# Designing a minibinder against ribonuclease VapC

The target is ribonuclease VapC from Actinomycetes, possibly a single domain of it. The site is a stretch of helices and loops where nonpolar side chains lie among charged ones.

Target sequence: MTYLLDTNVISELRKSSRVANPSVRAWVAARRPSELYLSVITVMEIEIGIGRVERRDSVQGKRLRSWLEDEVLDVFAGRILDLDLASARRAAQSHVPDPRPERDTMIAATASEHGMTVVTRNTKDFSQLGVPTIDPWTS

Starting binder, 71 residues: MKKNKKKLKQIYSMLVFYYRLMEDAPKPILDYYKELVEKAKEIYENGGDPEALEELLEEVEKEYDKIKENQ

Structure prediction before any mutation:
């Protein structure tokens, strides 16, 4: 079983073990590292957030940049999935008849194309996108 | 070679990430993984073969699975 981690899961894991939600930590710890993946869209969301912080607080921005560069990208090297043509076409189908948040559709389509479960606190965001979801805060 | 050092850093970072997730494990298990991380650090700092670190990561995953199955 392989899992595609949403931004809120990765953000929780950045926190110290004293602060991080214990259910999330336990859930991730029960998976083999080789089963955990990110979408390139999740990396983009992290980059956007870091860029916003860097504009208003350079010290905190540098800390977050170091976390991305020295931890996230290294830990998930080889397991960050691109948005390929098949995934992009699947994501587009989710916008008809009703427009959806674009990032969620791209993440869901990536998970579907790879047979993965989306791991997120916000399972409602994915409920109509046809992918399995797990909420590690309540599992 | 820069390519080897980058690959060593990635594998070492994975082992450290995995060890951190195990902070609440029983002490003999925690001590075992701490020893593996220290071996990995030595290989990484001395520019060793990435395959040696990959073997350590595989060992961690196997032992971790055994411990989880017994709990």
């Amino acid at each position: 079983m392989t899992y595609l981690l949403d931004t809120n899961v990765i953000s929780e894991l950045r926190k110290s073990s004293r602060v991080a939600n214990p259910s999330v930590r336990a859930w991730v710890a029960a998976r083999r590292p080789s089963e955990l993946y990110l979408s390139v869209i999740t990396v983009m969301e992290i980059e956007i957030g870091i860029g916003r912080v860097e504009r208003r607080d350079s010290v905190q921005g540098k800390r977050l940049r170091s976390w991305l560069e020295d931890e996230v990208l290294d830990v998930f090297a080889g397991r960050i999935l691109d948005l390929d043509l098949a995934s992009a076409r699947r994501a587009a189908q989710s916008h008809v008849p009703d427009p959806r948040p674009e990032r969620d559709t791209m993440i869901a389509a990536t998970a579907s194309e790879h047979g993965m479960t989306v791991v997120t606190r916000n399972t409602k965001d994915f409920s109509q996108l046809g992918v399995p979801t797990i909420d590690p805060w309540t599992s | 070679m820069k390519k080897n050092k980058k690959k060593l850093k990635q594998i070492y970072s994975m082992l450290v990430f995995y060890y951190r997730l195990m902070e609440d494990a029983p002490k003999p298990i925690l001590d075992y993984y701490k020893e593996l991380v220290e071996k990995a650090k030595e290989i990484y700092e001395n520019g060793g073969d990435p395959e040696a670190l990959e073997e350590l990561l595989e060992e961690v995953e196997k032992e971790y699975d055994k411990i989880k199955e017994n709990q």

All structures here are predicted, and each change is judged by a model's score for the interface, not by experiment. Every change is made in the binder, on the running best.

## Design 1

Problem: We change Q to H at position 10, M to Y at position 14 and L to I at position 21, all in helix 1. Q10 touches target D74 and A77, M14 target P33 and V75, and L21 target V28 and A29. What happens?

Solution: The design underperforms in silico, and we keep the start. The model cannot place it reliably, and no single change can be blamed.

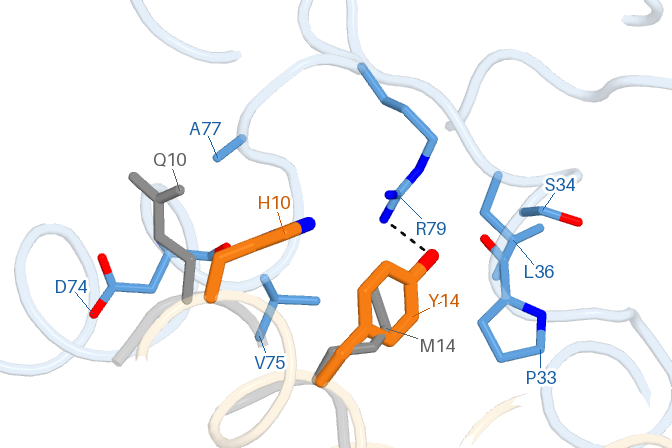
Binder positions 10 (Q to H) and 14 (M to Y) near target P33, D74, V75 and A77, with old side chains gray, new ones orange and target residues blue. Dashes in these pictures mark polar contacts in a single prediction; some don't hold up in repeat predictions, and the text doesn't count them.

## Design 2

Problem: Now we change only M to L at position 14, against target P33 and V75. Does the shape matter?

Solution: This design is far more likely to bind, by the model, and becomes the running best. L14 touches only target P33, but binder F17 gains target L13 and V28, and binder Y18 hydrogen-bonds to the backbone of target R31. The shorter, branched side chain may let helix 1 settle better.

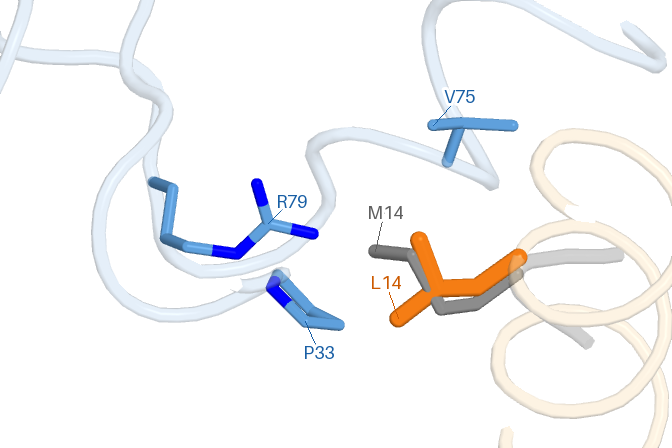
M to L at position 14, near target P33 and V75.

## Design 3

Problem: Binder F17 lies against target L13, V28 and V75. What about F to L at position 17?

Solution: It is far inferior by the score, with no dependable pose. Leucine probably cannot cover this nonpolar patch as the broad ring does.

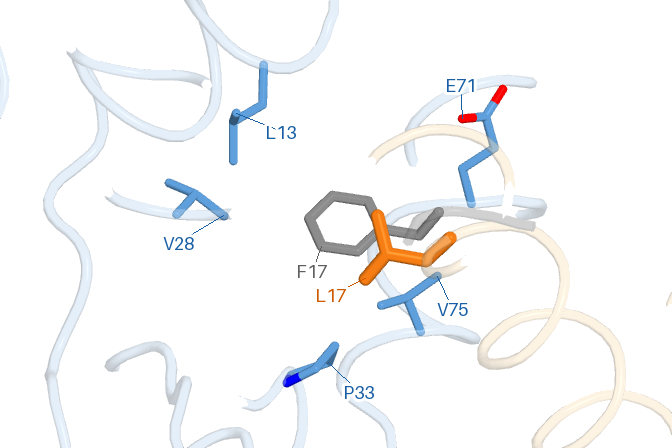
F to L at position 17, near target L13, V28 and V75.

## Design 4

Problem: In helix 3, binder E61 forms a salt bridge with target R32, touches target P33 and hydrogen-bonds to target S34. What does E to R at position 61 do?

Solution: The design underperforms badly in silico. R61 trades those contacts for a hydrogen bond to the backbone of target A30. A positive charge is probably unwelcome beside the target's arginines.

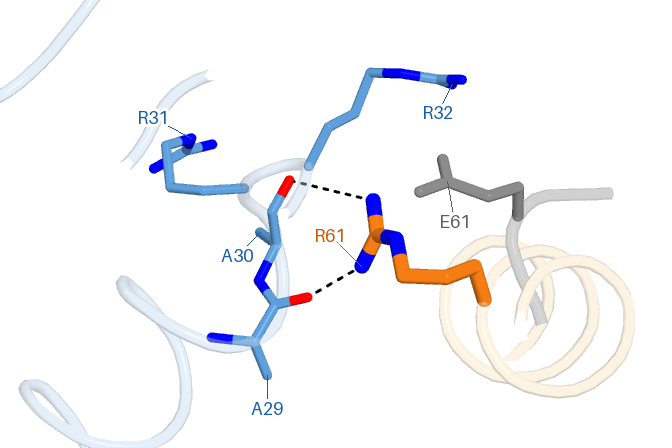
E to R at position 61, near target A30 and R32, with the old binder laid onto the new pose.

## Design 5

Problem: Binder L14 rests on target P33. How does L to A at position 14 fare?

Solution: By the model, it is much less likely to bind. A14 only grazes target V75, and binder L57 and V60 also lose target P33. A methyl group seems too small for the space.

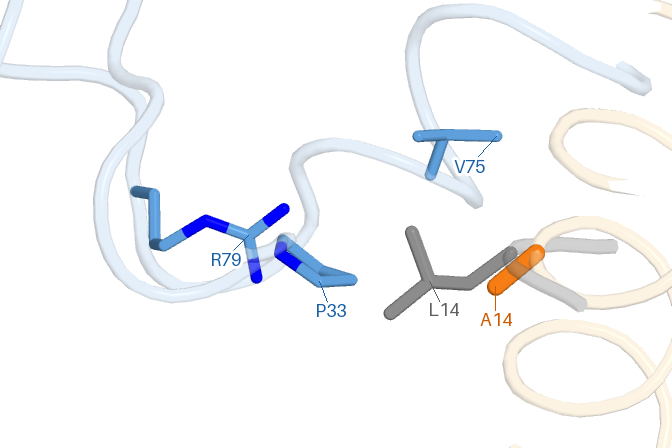
L to A at position 14, near target P33 and V75.

## Design 6

Problem: At the same contact with target P33, what about L to P at position 14?

Solution: The score rates it far inferior. P14 touches target V75 instead, and binder K9 loses its salt bridge to target D70. Proline lacks a backbone hydrogen-bond donor and may distort helix 1.

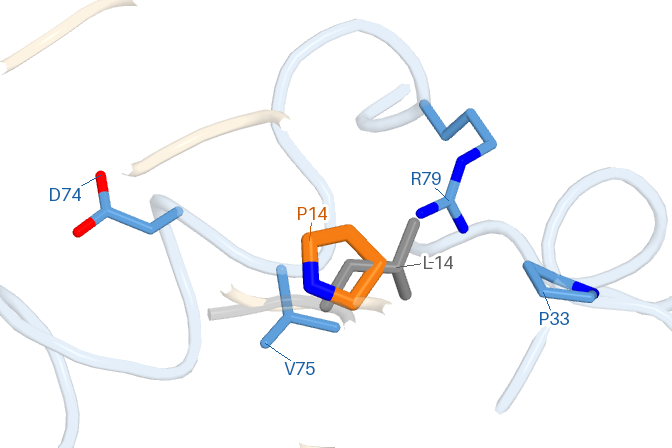
L to P at position 14, near target P33 and V75.

## Design 7

Problem: Binder E23, in a loop, touches and hydrogen-bonds to target S17. What follows from E to D at position 23?

Solution: The design is less likely to bind, by the model. D23 keeps the hydrogen bond and adds a salt bridge to target R25, so its contacts do not explain the decline.

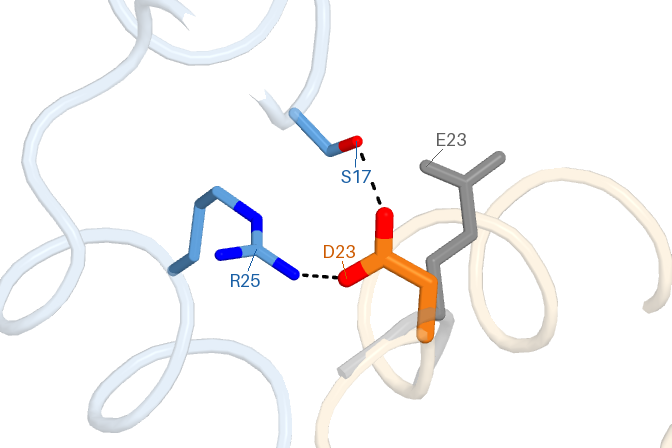
E to D at position 23, near target S17 and R25.

## Design 8

Problem: We return to binder L14 and its partner, target P33. What does L to V at position 14 give?

Solution: The two are about level in silico, and leucine stays. V14 touches target P33 and V75, suggesting that either branched, medium-sized side chain fits.

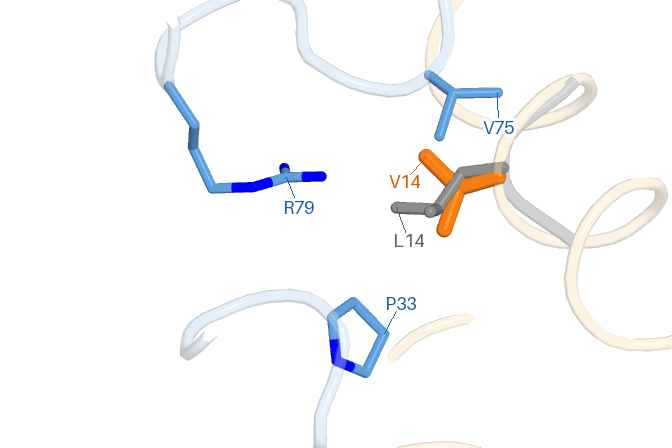
L to V at position 14, near target P33 and V75.

## Design 9

Problem: Binder Y64, in helix 3, hydrogen-bonds to the backbone of target A29 and lies along target A30, R31 and R32. What happens with Y to F at position 64?

Solution: It outperforms the running best in silico and replaces it. F64 gives up the hydrogen bond but contacts all four residues. The ring seems to matter more than the hydroxyl, which may be costly to bury.

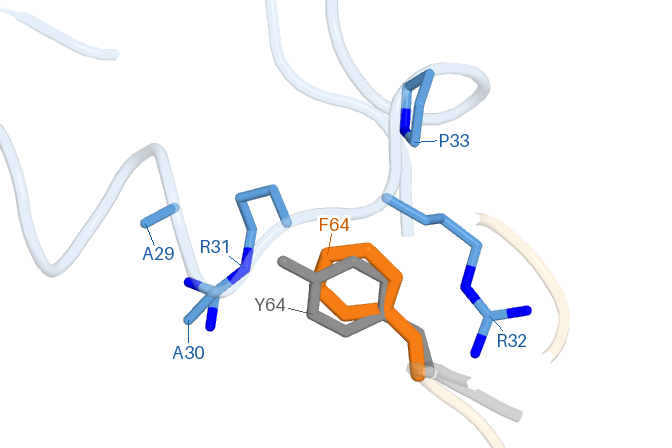
Y to F at position 64, near target A29, A30, R31 and R32.

## Design 10

Problem: We change D to E at position 65, I to V at position 67 and K to R at position 68. Only D65 has a steady contact, a salt bridge with target R32. What is the net effect?

Solution: The design is inferior by the score. E65 keeps the bridge and V67 makes no steady contact. R68 pairs with target E35 but approaches the like charges of target R31 and R32. The effects cannot be separated here.

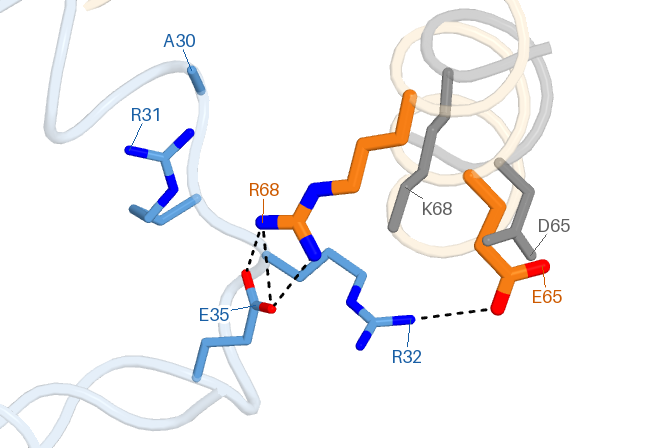
D to E at position 65 and K to R at position 68, near target R31, R32 and E35.

## Design 11

Problem: We change E to D at position 45, in helix 2, D to E at position 65 and E to A at position 69. Again only D65 has a steady partner, target R32. How does this set fare?

Solution: It is superior by the score, and all three changes carry forward. E65 keeps the bridge, while D45 and A69 have no steady target contact. Binder F64 now meets target P33, and binder I67 target A30. The contacts leave the cause unclear, and no one change earns the credit.

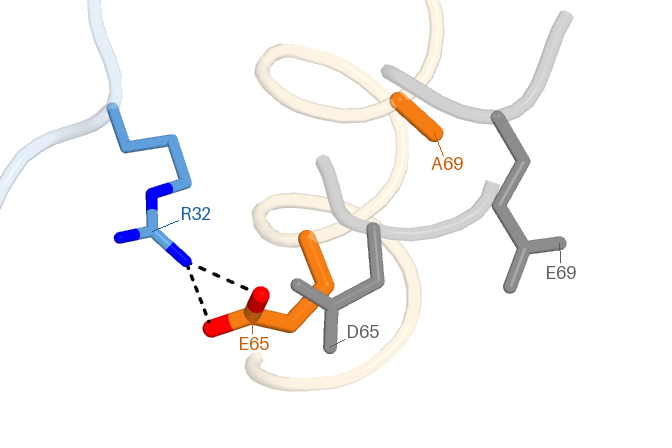
D to E at position 65 and E to A at position 69, with target R32 and the old binder laid onto the new pose.

## Design 12

Problem: We change L to W at position 14, E to R at position 65 and I to Q at position 67. L14 touches target P33, E65 pairs with target R32, and I67 lies along target A30 to R32. What do you expect?

Solution: Binding is far less likely, by the model, which finds no reliable pose. Crowding at 14, reversed charge at 65 or added polarity at 67 could each contribute.

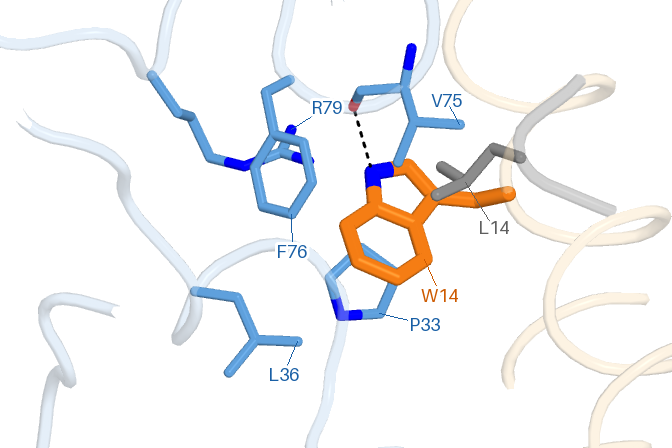
L to W at position 14, near target P33, L36 and V75.

## Design 13

Problem: We change F to I at position 17, E to N at position 23 and F to M at position 64. F17 covers target L13, V28 and V75, E23 engages target S17 and R25, and F64 touches target P33. What results?

Solution: The design underperforms heavily in silico, and its placement is uncertain. Losing the ring at 17 might suffice, as in Design 3, but the other changes may add to it.

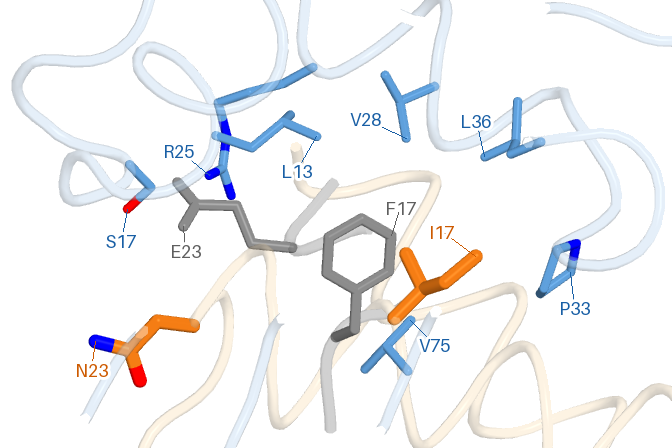
F to I at position 17 and E to N at position 23, near target L13, S17, R25 and V28.

## Design 14

Problem: Binder F64 sits against target P33. What about F to L at position 64 alone?

Solution: By the score, it is greatly inferior. L64 touches target A30 and R32 instead, and binder I67 loses target A30 to R32. A flat ring may be needed to seat helix 3.

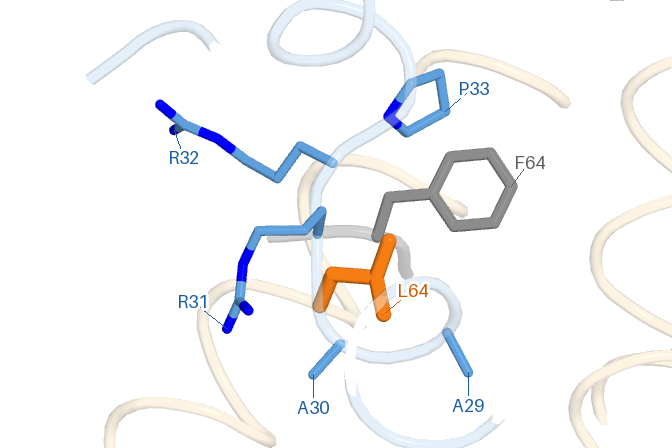
F to L at position 64, near target A30, R32 and P33, with the old binder laid onto the new pose.

## Design 15

Problem: Binder Y18 touches target A29 and P33 and hydrogen-bonds to the backbone of target R31. What does Y to R at position 18 do?

Solution: It underperforms in silico. R18 keeps those contacts and adds a hydrogen bond to the backbone of target A29, but binder F64 loses target P33. Perhaps the tyrosine ring supports neighboring packing better than a flexible, charged chain.

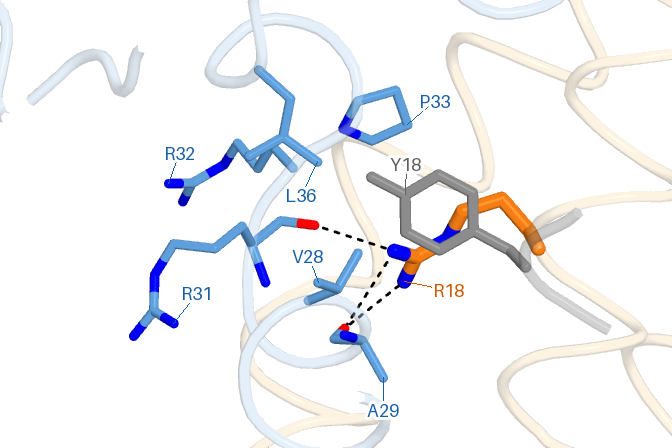
Y to R at position 18, near target A29, R31 and P33.

## Design 16

Problem: Binder K68 lies near the like charge of target R32. What about K to R at position 68 alone?

Solution: The design is about as likely to bind, by the model, and lysine stays. R68 now touches target R32, with the same charge mismatch. This hints that it was not the sole cause in Design 10, though the background differs.

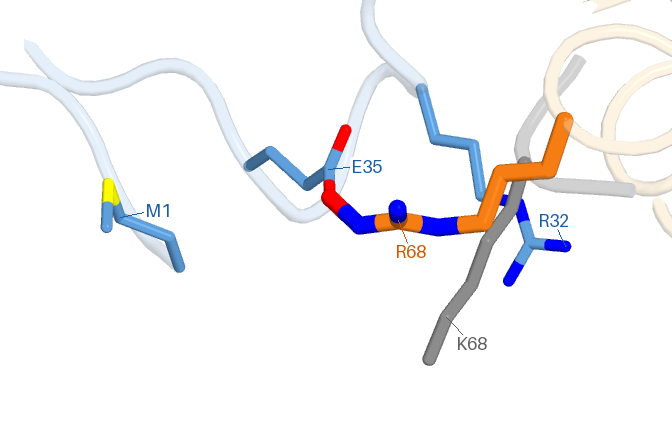
K to R at position 68, near target R32 and E35.

## Design 17

Problem: Binder L14 still contacts target P33. What happens with L to R at position 14?

Solution: The result is far inferior by the score. R14 hydrogen-bonds to the backbone of target V75 and A77 but nears target R79. Repulsion and lost nonpolar packing probably outweigh those bonds.

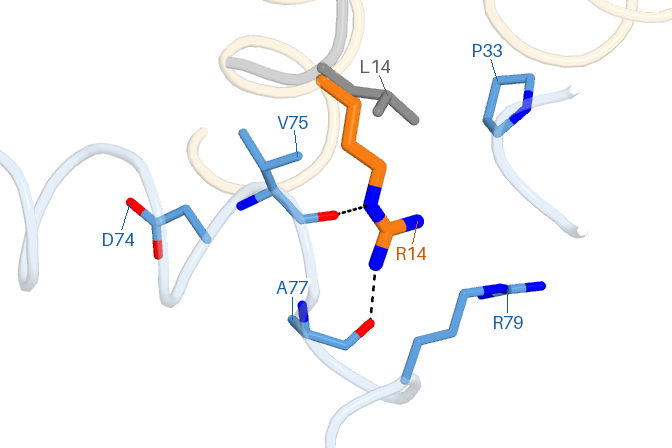
L to R at position 14, near target V75, A77 and R79.

## Design 18

Problem: Binder Q10 touches target D74 and A77. How does Q to D at position 10 fare?

Solution: The model finds it much less likely to bind and offers no trustworthy pose. The new acid probably repels target D74.

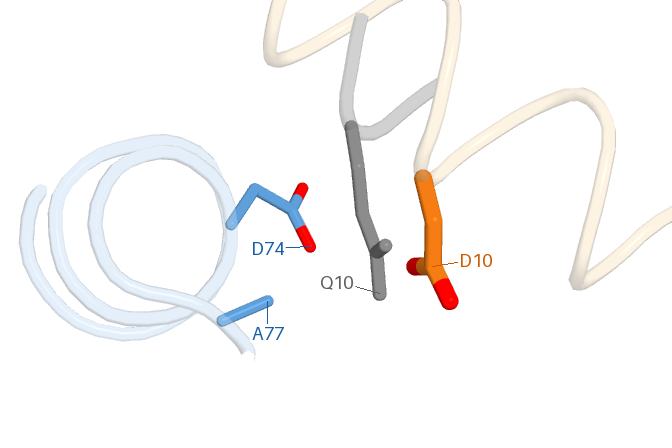
Q to D at position 10, near target D74 and A77, with the variant laid onto the earlier pose.

## What the target wants

Design 11 is the overall best, far superior to the start by the score, with a confidently predicted interface. It carries L14, D45, F64, E65 and A69.

Final sequence: MKKNKKKLKQIYSLLVFYYRLMEDAPKPILDYYKELVEKAKEIYDNGGDPEALEELLEEVEKEFEKIKANQ

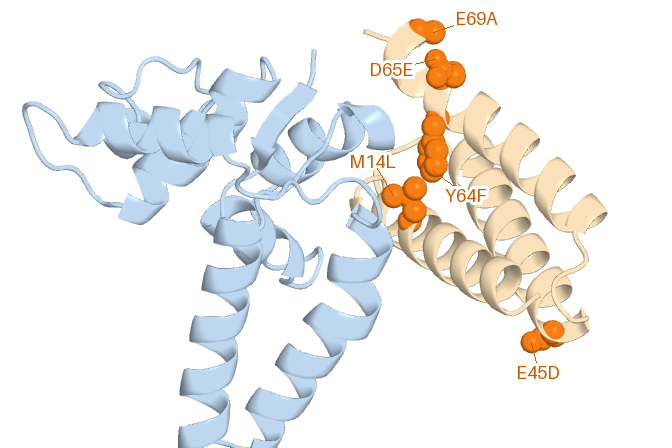
The final complex, with the target pale blue, the binder pale orange and the side chains that differ from the start as orange spheres.

The predictions favor a nonpolar center. Binder position 14 needs a medium, branched side chain, leucine or valine, against target P33. Aromatic rings suit binder positions 17, 18 and 64: phenylalanine over target L13, V28 and V75, tyrosine beside target A29 and P33, and phenylalanine near target P33. Binder L21 and I67 extend this packing.

Around the center, the modelled charges are mostly complementary. Binder K9 pairs with target D70 and D74, binder R20 with target E71, binder E23 with target R25, and binder E65 with target R32, though not all were tested singly.

The predictions argue against alanine, proline or arginine at binder position 14, leucine at 17 or 64, arginine at 18 or 61, and aspartate at 10 or 23. They favor a well-fitting side chain over one that merely adds a hydrogen bond or salt bridge.